The target is a DUF3037 domain-containing protein from Actinomycetes.

Target sequence: MNGYQYVVLRLVPRVDREEFLNVGVVLYSQDAGFLDAAWEIDERRAGCFAPGCDLDGVRAVLERLQALCRGESGRGLPTFDKPGQRFGWIIAPRSTVVQPGPVHGGLTADPGAELNRLLDAYVRT

Starting minibinder sequence: GLPSFAEILRAAALRALRAYRADPTPENRYILKNMFGTFLDGDGDEGSDPEENAAFERLMRSVLAQ

Backbone model:
């Protein structure tokens, strides 16, 4: 069994209204050497929730967060040597359209399967 | 204000501590230990209070020594 932490990623089109839609999950397991993100945007739900939101821009942010989890470097991404540092950057709140929720913990035998299970539980209809 | 990395992980670990105290299973103890490990592995205590970090570390080490 591997200990892990996760956050749910939130679409926050208007920070002053305290409203959000879950769009992804980031999962980190130091024990398993695992850091990855999964995301899914239902355009109907997002369109109803956040009319006029640049969903392509939101997808680009989510893709960059996933690239960061995987240790990929690129323009606009911070460079970190260690997965724990990358996770730390991801969970730090920012005044942006995509924001992390609270950090939660758990145990799993398979972090990849757990990431998908959490995506099902929090994000998928 | 936006909380720092250390403040976020301390809050998450304190929630895990409450869960462990309410239900002291080996699984909940390991979740707490793992959360504390992630806090310690978080390089740089930038924007966090060293006294609060030290008090939190003493608490976690005391709980996990039992």
């Amino acid at each position: 069994m591997n200990g892990y932490q996760y956050v749910v990623l939130r679409l926050v089109p208007r920070v002053d209204r305290e409203e959000f839609l879950n769009v992804g999950v980031v999962l980190y397991s130091q024990d398993a050497g695992f850091l990855d993100a999964a995301w899914e945007i239902d355009e109907r739900r997002a369109g109803c929730f956040a009319p006029g939101c640049d969903l392509d821009g939101v997808r680009a942010v989510l893709e960059r967060l996933q690239a960061l989890c995987r240790g990929e470097s690129g323009r606009g991404l911070p460079t970190f040597d260690k997965p724990g540092q990358r996770f730390g950057w991801i969970i730090a709140p920012r005044s942006t359209v995509v924001q992390p929720g609270p950090v939660h913990g758990g145990l799993t035998a398979d972090p990849g399967a757990e990431l998908n299970r959490l995506l099902d539980a929090y994000v998928r209809t | 204000g936006l909380p720092s990395f250390a403040e976020i992980l301390r809050a998450a670990a304190l929630r895990a501590l409450r869960a462990y105290r309410a239900d002291p299973t080996p699984e909940n103890r390991y979740i707490l230990k793992n959360m504390f490990g992630t806090f310690l592995d978080g390089d740089g205590d930038e924007g966090s209070d060293p006294e609060e970090n030290a008090a939190f570390e003493r608490l976690m080490r005391s709980v996990l020594a039992q």

All structures and effects of mutation described here are inferred from computational prediction rather than measured.

The first variant carries Y30I, in helix 2 of the binder. The original tyrosine lies against target L107 and hydrogen-bonds to target D31. For Y30I, predicted binding to the target is higher, and the mutation is kept. Isoleucine retains only the L107 contact. Binder N34 trades its hydrogen bond to target Q5 for one to the backbone of target Q30, the backbone of binder G37 also bonds to Q30, and binder D41 meets target K82. The benefit may come from this resettling of the helix.

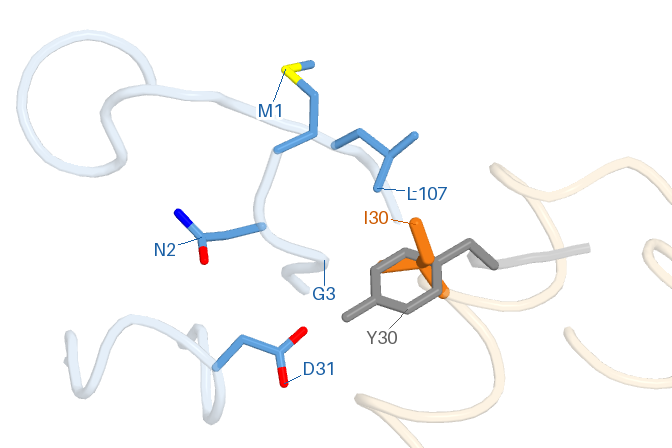
Y30I is shown with target M1, D31 and L107, with the old side chain in gray, the new one in orange and target residues in blue. In every panel, a dashed line is a polar contact in that particular model; only those that persist from model to model count as bonds in the text.

D41H replaces a helix 2 aspartate that hydrogen-bonds to target Q30, touches target K82 and G84, and bonds through its backbone to target Q85. In this variant, predicted recognition of the target is far poorer than in the best design so far. No reliable complex emerges, but the bulkier, largely neutral ring plausibly suits this polar site less well than a carboxylate.

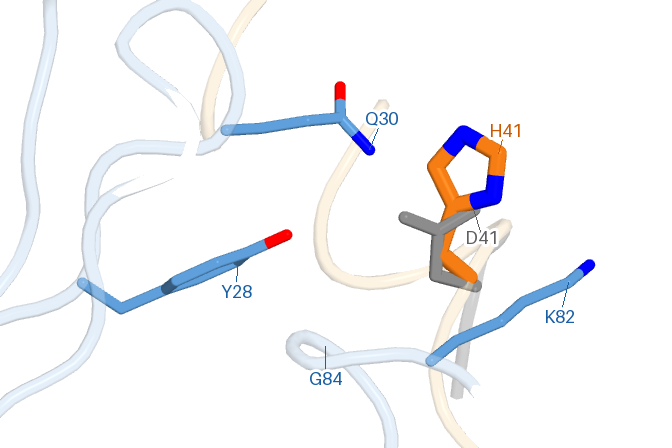
D41H is laid onto the earlier design's pose, beside target Y28, Q30, K82 and G84.

T38V alters a helix 2 threonine that rests against target Q5 and Y28 and hydrogen-bonds to Q5. The sequence containing T38V is predicted to bind much more loosely, and its placement on the target is uncertain. Valine has nearly the shape of threonine, which points to the missing hydroxyl as the cause.

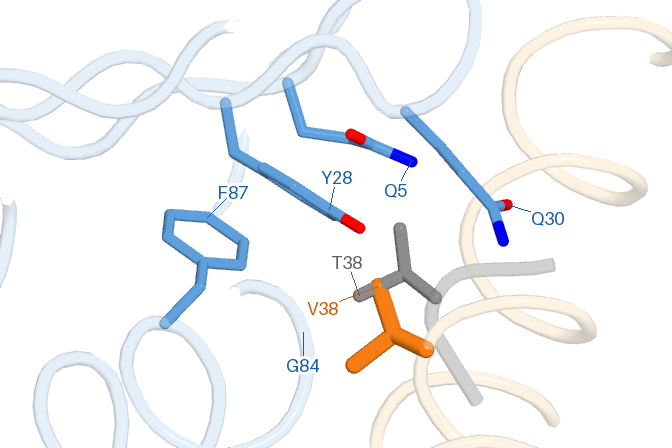
T38V is shown with target Q5, Y28 and F87.

G37N adds a side chain to the helix 2 glycine whose backbone bonds to target Q30. This variant is expected to bind far less tightly than the best design so far. There is no dependable structure to inspect, although a side chain here may obstruct the close approach to Q30.

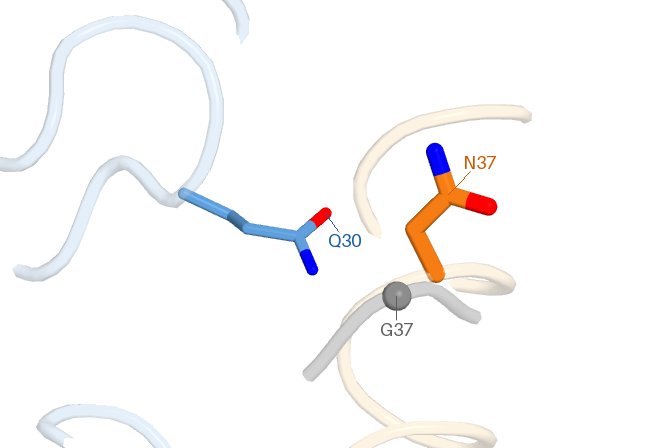
G37N is shown beside target Q30.

In helix 1, A12V enlarges an alanine that touches target V103. For A12V, predicted binding is lower. Valine touches the same residue, so the contacts do not explain the loss; its branched side chain may be less comfortable in a helix.

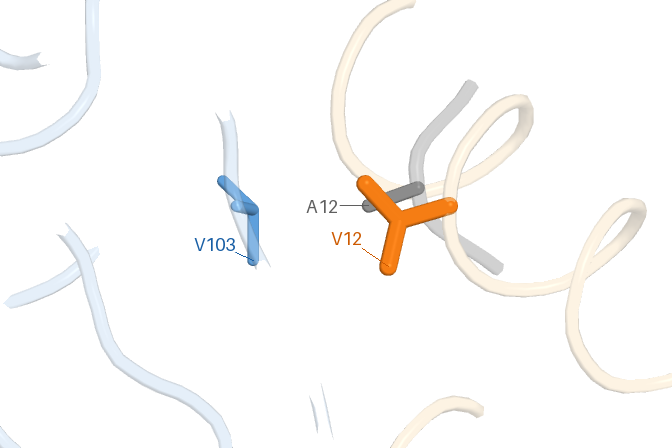
A12V is shown beside target V103.

I30K puts a positive charge where the binder's isoleucine meets target L107. In the I30K variant, modelled recognition is poorer than in the best design so far. Lysine still touches L107 and adds a hydrogen bond to the backbone of target M1, while binder D41 loses contact with target K82. The new bond may not repay the cost of holding a flexible, charged side chain beside a leucine.

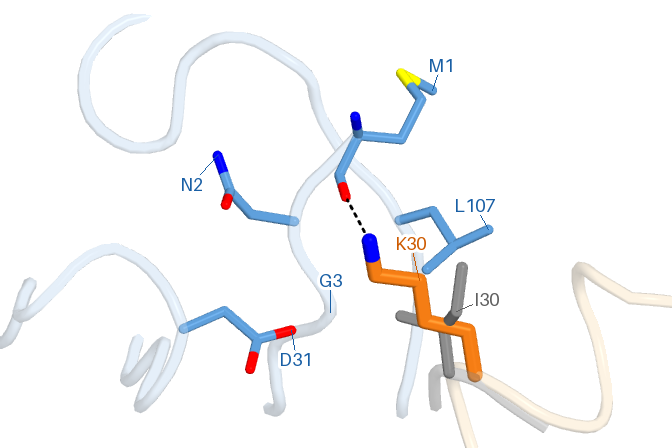
I30K is shown with target M1, D31 and L107.

I31L changes a helix 2 isoleucine that lies across target G105, G106 and L107. The sequence containing I31L is predicted to bind much more loosely, with no well-defined bound arrangement. Because the two residues are isomers, the fit against this glycine-rich surface probably depends on where the side chain branches.

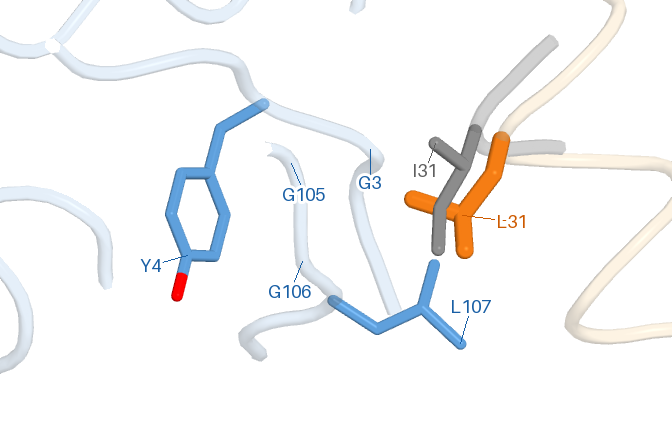
I31L is shown with target G105, G106 and L107.

L9A shortens a helix 1 leucine in contact with target I91. The variant is expected to bind far less tightly than the best design so far. It cannot be placed reliably on the target, perhaps because alanine is too short to maintain that hydrophobic contact.

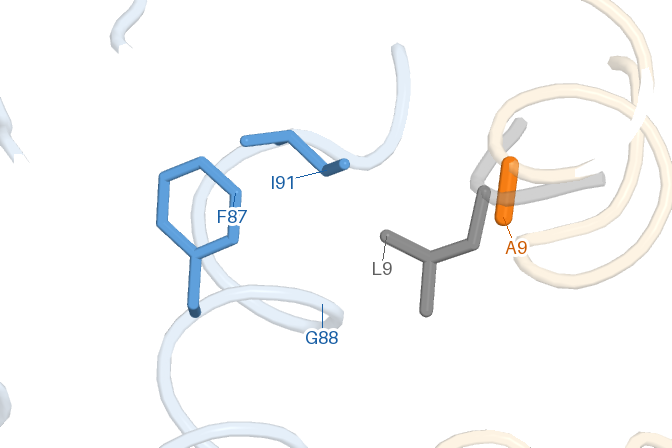
L9A is shown with target F87, G88 and I91.

One turn earlier in helix 1, F5A removes an aromatic ring that rests on target G88. For F5A, predicted binding is higher, and the mutation joins Y30I. Alanine still touches G88. A glycine in a target helix offers a shallow surface, which a methyl group may fit more easily than a large ring.

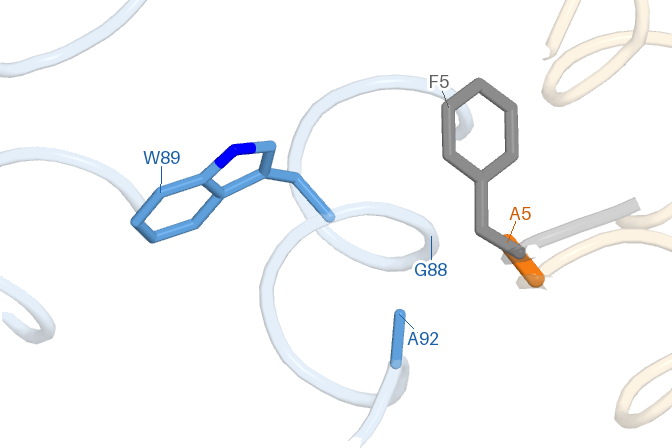
F5A is shown with target G88, W89 and A92.

T38V is next made in the F5A/Y30I background, where the threonine hydrogen-bonds to target Q5 and touches target Q5, Y28 and F87. Predicted recognition is far poorer than in the best design so far. Valine preserves the packing but loses the hydrogen bond, and a new bond from binder N34 to Q5 evidently does not compensate. This strengthens the case for the hydroxyl.

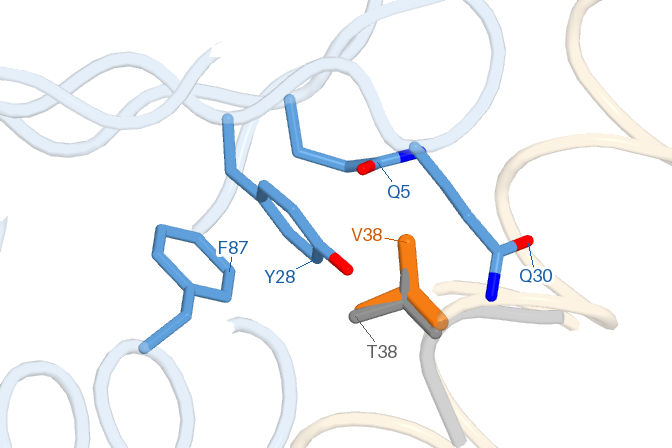
T38V is shown with target Q5, Y28, Q30 and F87.

P3M replaces a proline in the binder's N-terminal loop that sits against target P93. The sequence containing P3M is predicted to bind with about the same tightness and is not adopted. Methionine only grazes P93, while binder L9 reaches target F87, binder N34 bonds to target Q5, and binder D41 forms a salt bridge with target K82. These changes may roughly cancel.

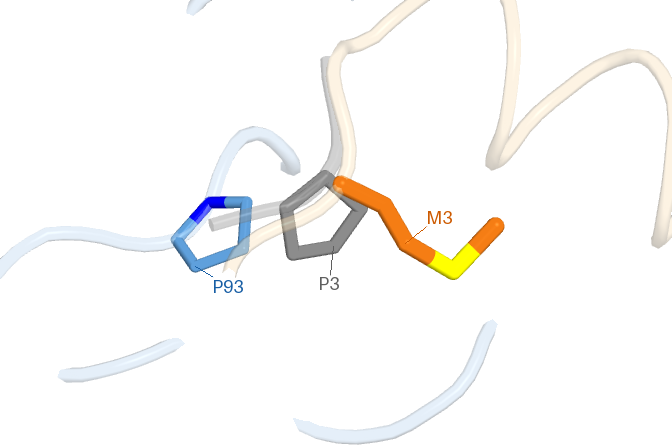
P3M is shown beside target P93.

G37L puts a hydrophobic side chain on the binder glycine whose backbone bonds to target Q30. The variant is expected to bind less tightly than the best design so far. Leucine leans on Q30, but the backbone hydrogen bond disappears. Since both asparagine and leucine are unfavorable, size is a likelier problem than polarity.

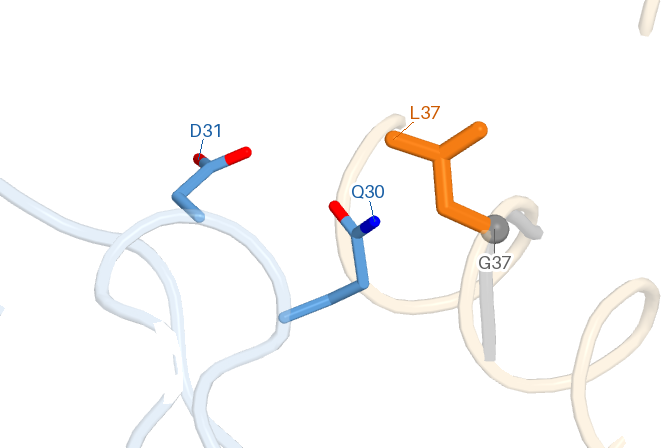
G37L is shown with target Q30 and D31.

I30Y restores the starting tyrosine in place of the isoleucine that touches target L107. For I30Y, predicted binding is about steady, and isoleucine stays. Tyrosine keeps the L107 contact and regains its bond to target D31. Binder N34 releases the backbone of target Q30 and bonds to target Q5, D31 and the Y4 backbone. The earlier advantage of isoleucine thus appears to depend on context, since it is absent once F5A is present.

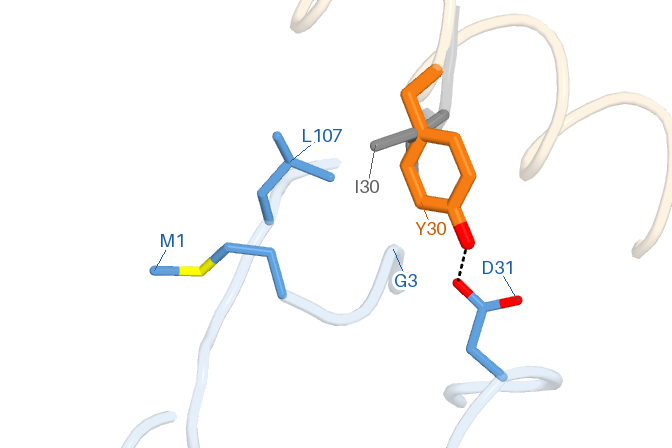
I30Y is shown with target M1, G3, D31 and L107.

I8F introduces a ring at a helix 1 position where isoleucine meets target I91. In this variant, modelled recognition is far poorer than in the best design so far. Phenylalanine touches target P93 and V103 as well as I91, so the contacts alone do not account for the loss. The ring may be too bulky for the helix to seat well.

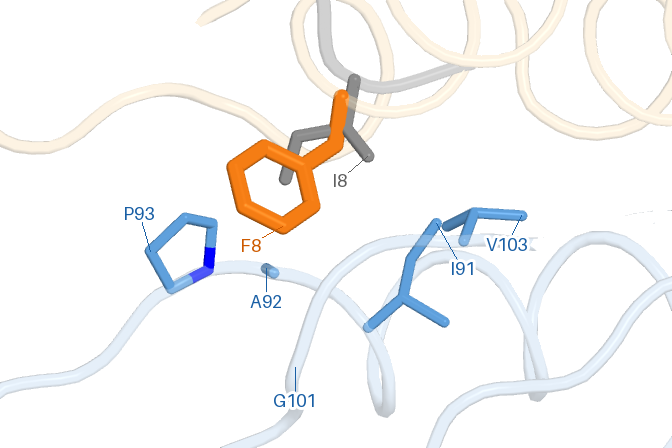
I8F is shown with target I91, P93 and V103.

D41R reverses the charge of the binder aspartate, which now bonds to target Q30 and touches target K82. The sequence containing D41R is predicted to bind much more loosely. Arginine lies against Q30, and its backbone bonds to that of target Q85. Binder N34 gains a bond to target Q5, but binder positions 37 and 41 both lose their bonds to Q30. A long, positive side chain probably fits poorly so near a target lysine.

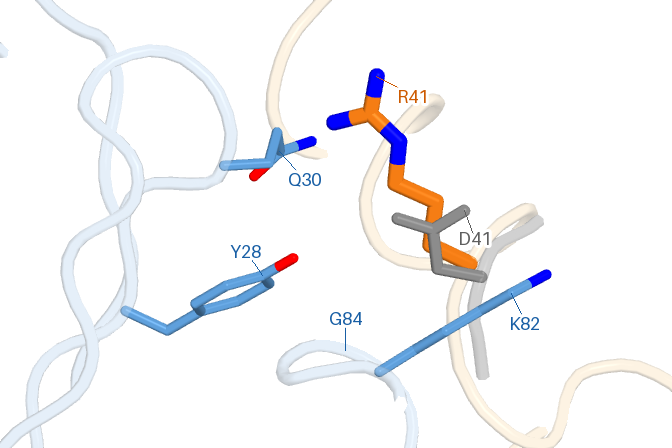
D41R is shown with target Y28, Q30, K82 and G84.

D41H, now in the F5A/Y30I background, replaces the same aspartate beside target Q30 and K82. The variant is expected to bind far less tightly than the best design so far, and again yields no trustworthy complex. Together, the substitutions suggest a need for small size, negative charge or both.

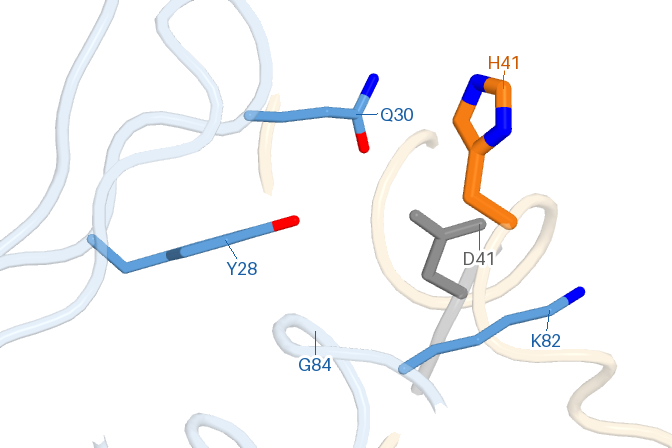
D41H is shown with target Y28, Q30, K82 and G84.

M35A trims a helix 2 methionine that lies against target Q5. For M35A, predicted binding is higher, and the mutation is carried forward. Alanine scarcely reaches Q5, while binder I8 gains contact with target V103. Removing a long, nonpolar side chain from beside a polar glutamine may let the binder settle more comfortably.

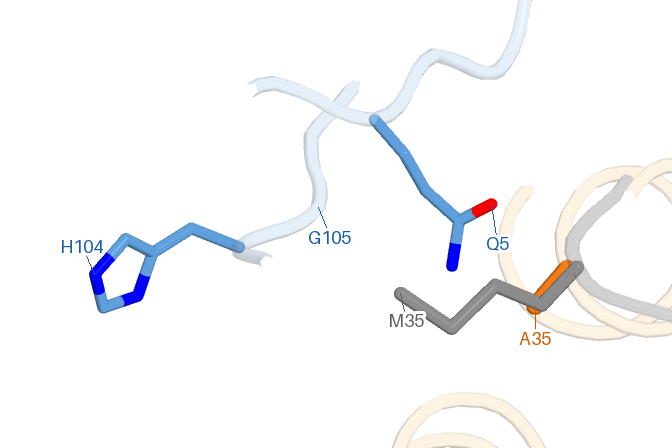
M35A is shown with target Q5, H104 and G105.

G42Q replaces a helix 2 glycine that only brushes target G84 and Q85. In the G42Q variant, predicted recognition improves over the best design so far, and the mutation is kept. Glutamine hydrogen-bonds to the backbone of G84. Elsewhere, binder I8 leaves target V103, binder G37 loses its bond to target Q30, and binder T38 keeps its bond to target Q5 but no longer packs against it. The new bond, perhaps aided by glutamine's greater helix propensity, appears to outweigh these losses.

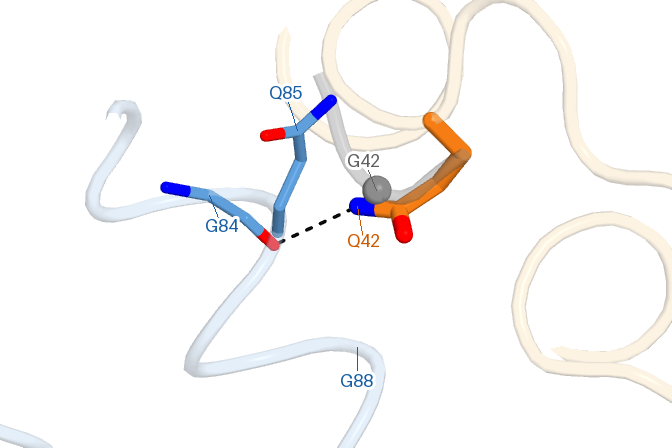
G42Q is shown with target G84, Q85 and G88.

The best design overall is F5A/Y30I/M35A/G42Q. It has a confidently modelled interface and is predicted to bind far better than the starting design.

Final sequence: GLPSAAEILRAAALRALRAYRADPTPENRIILKNAFGTFLDQDGDEGSDPEENAAFERLMRSVLAQ

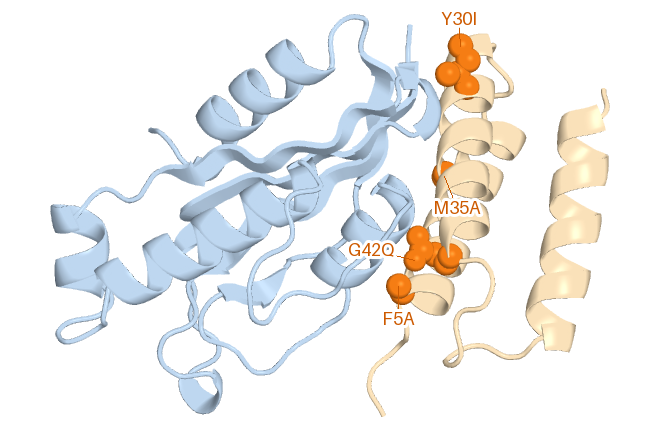
The whole final complex is shown with the target in pale blue, the binder in pale orange and the side chains that differ from the start as orange spheres.

Against this target, the predictions favor a binder whose first helix presents closely fitted hydrophobic side chains: I8 and L9 against target I91, A12 against target V103, and a small A5 over target G88. Binder L2 and P3 cover target P93, although position 3 also tolerates methionine. Binder R15 bonds to the backbone of target V103, but its importance is untested.

On the second helix, the favored pattern runs from hydrophobic to polar. Binder I31 fits against target G106 and L107, with isoleucine or tyrosine beside it at position 30. Binder positions 35 and 37 do best when small. Hydrogen bonds come from binder N34 near target Q30 and D31, from the binder T38 hydroxyl to target Q5, from binder D41 to target Q30 or, in the final design, Y28, and from binder Q42 to the backbone of target G84.

The predictions most strongly disfavor a phenylalanine at binder position 8, shortening L9, shifting the branch of I31, placing asparagine at 37, removing the T38 hydroxyl, and replacing D41 with histidine or arginine. Valine at 12, lysine at 30 and leucine at 37 carry smaller but clear predicted costs.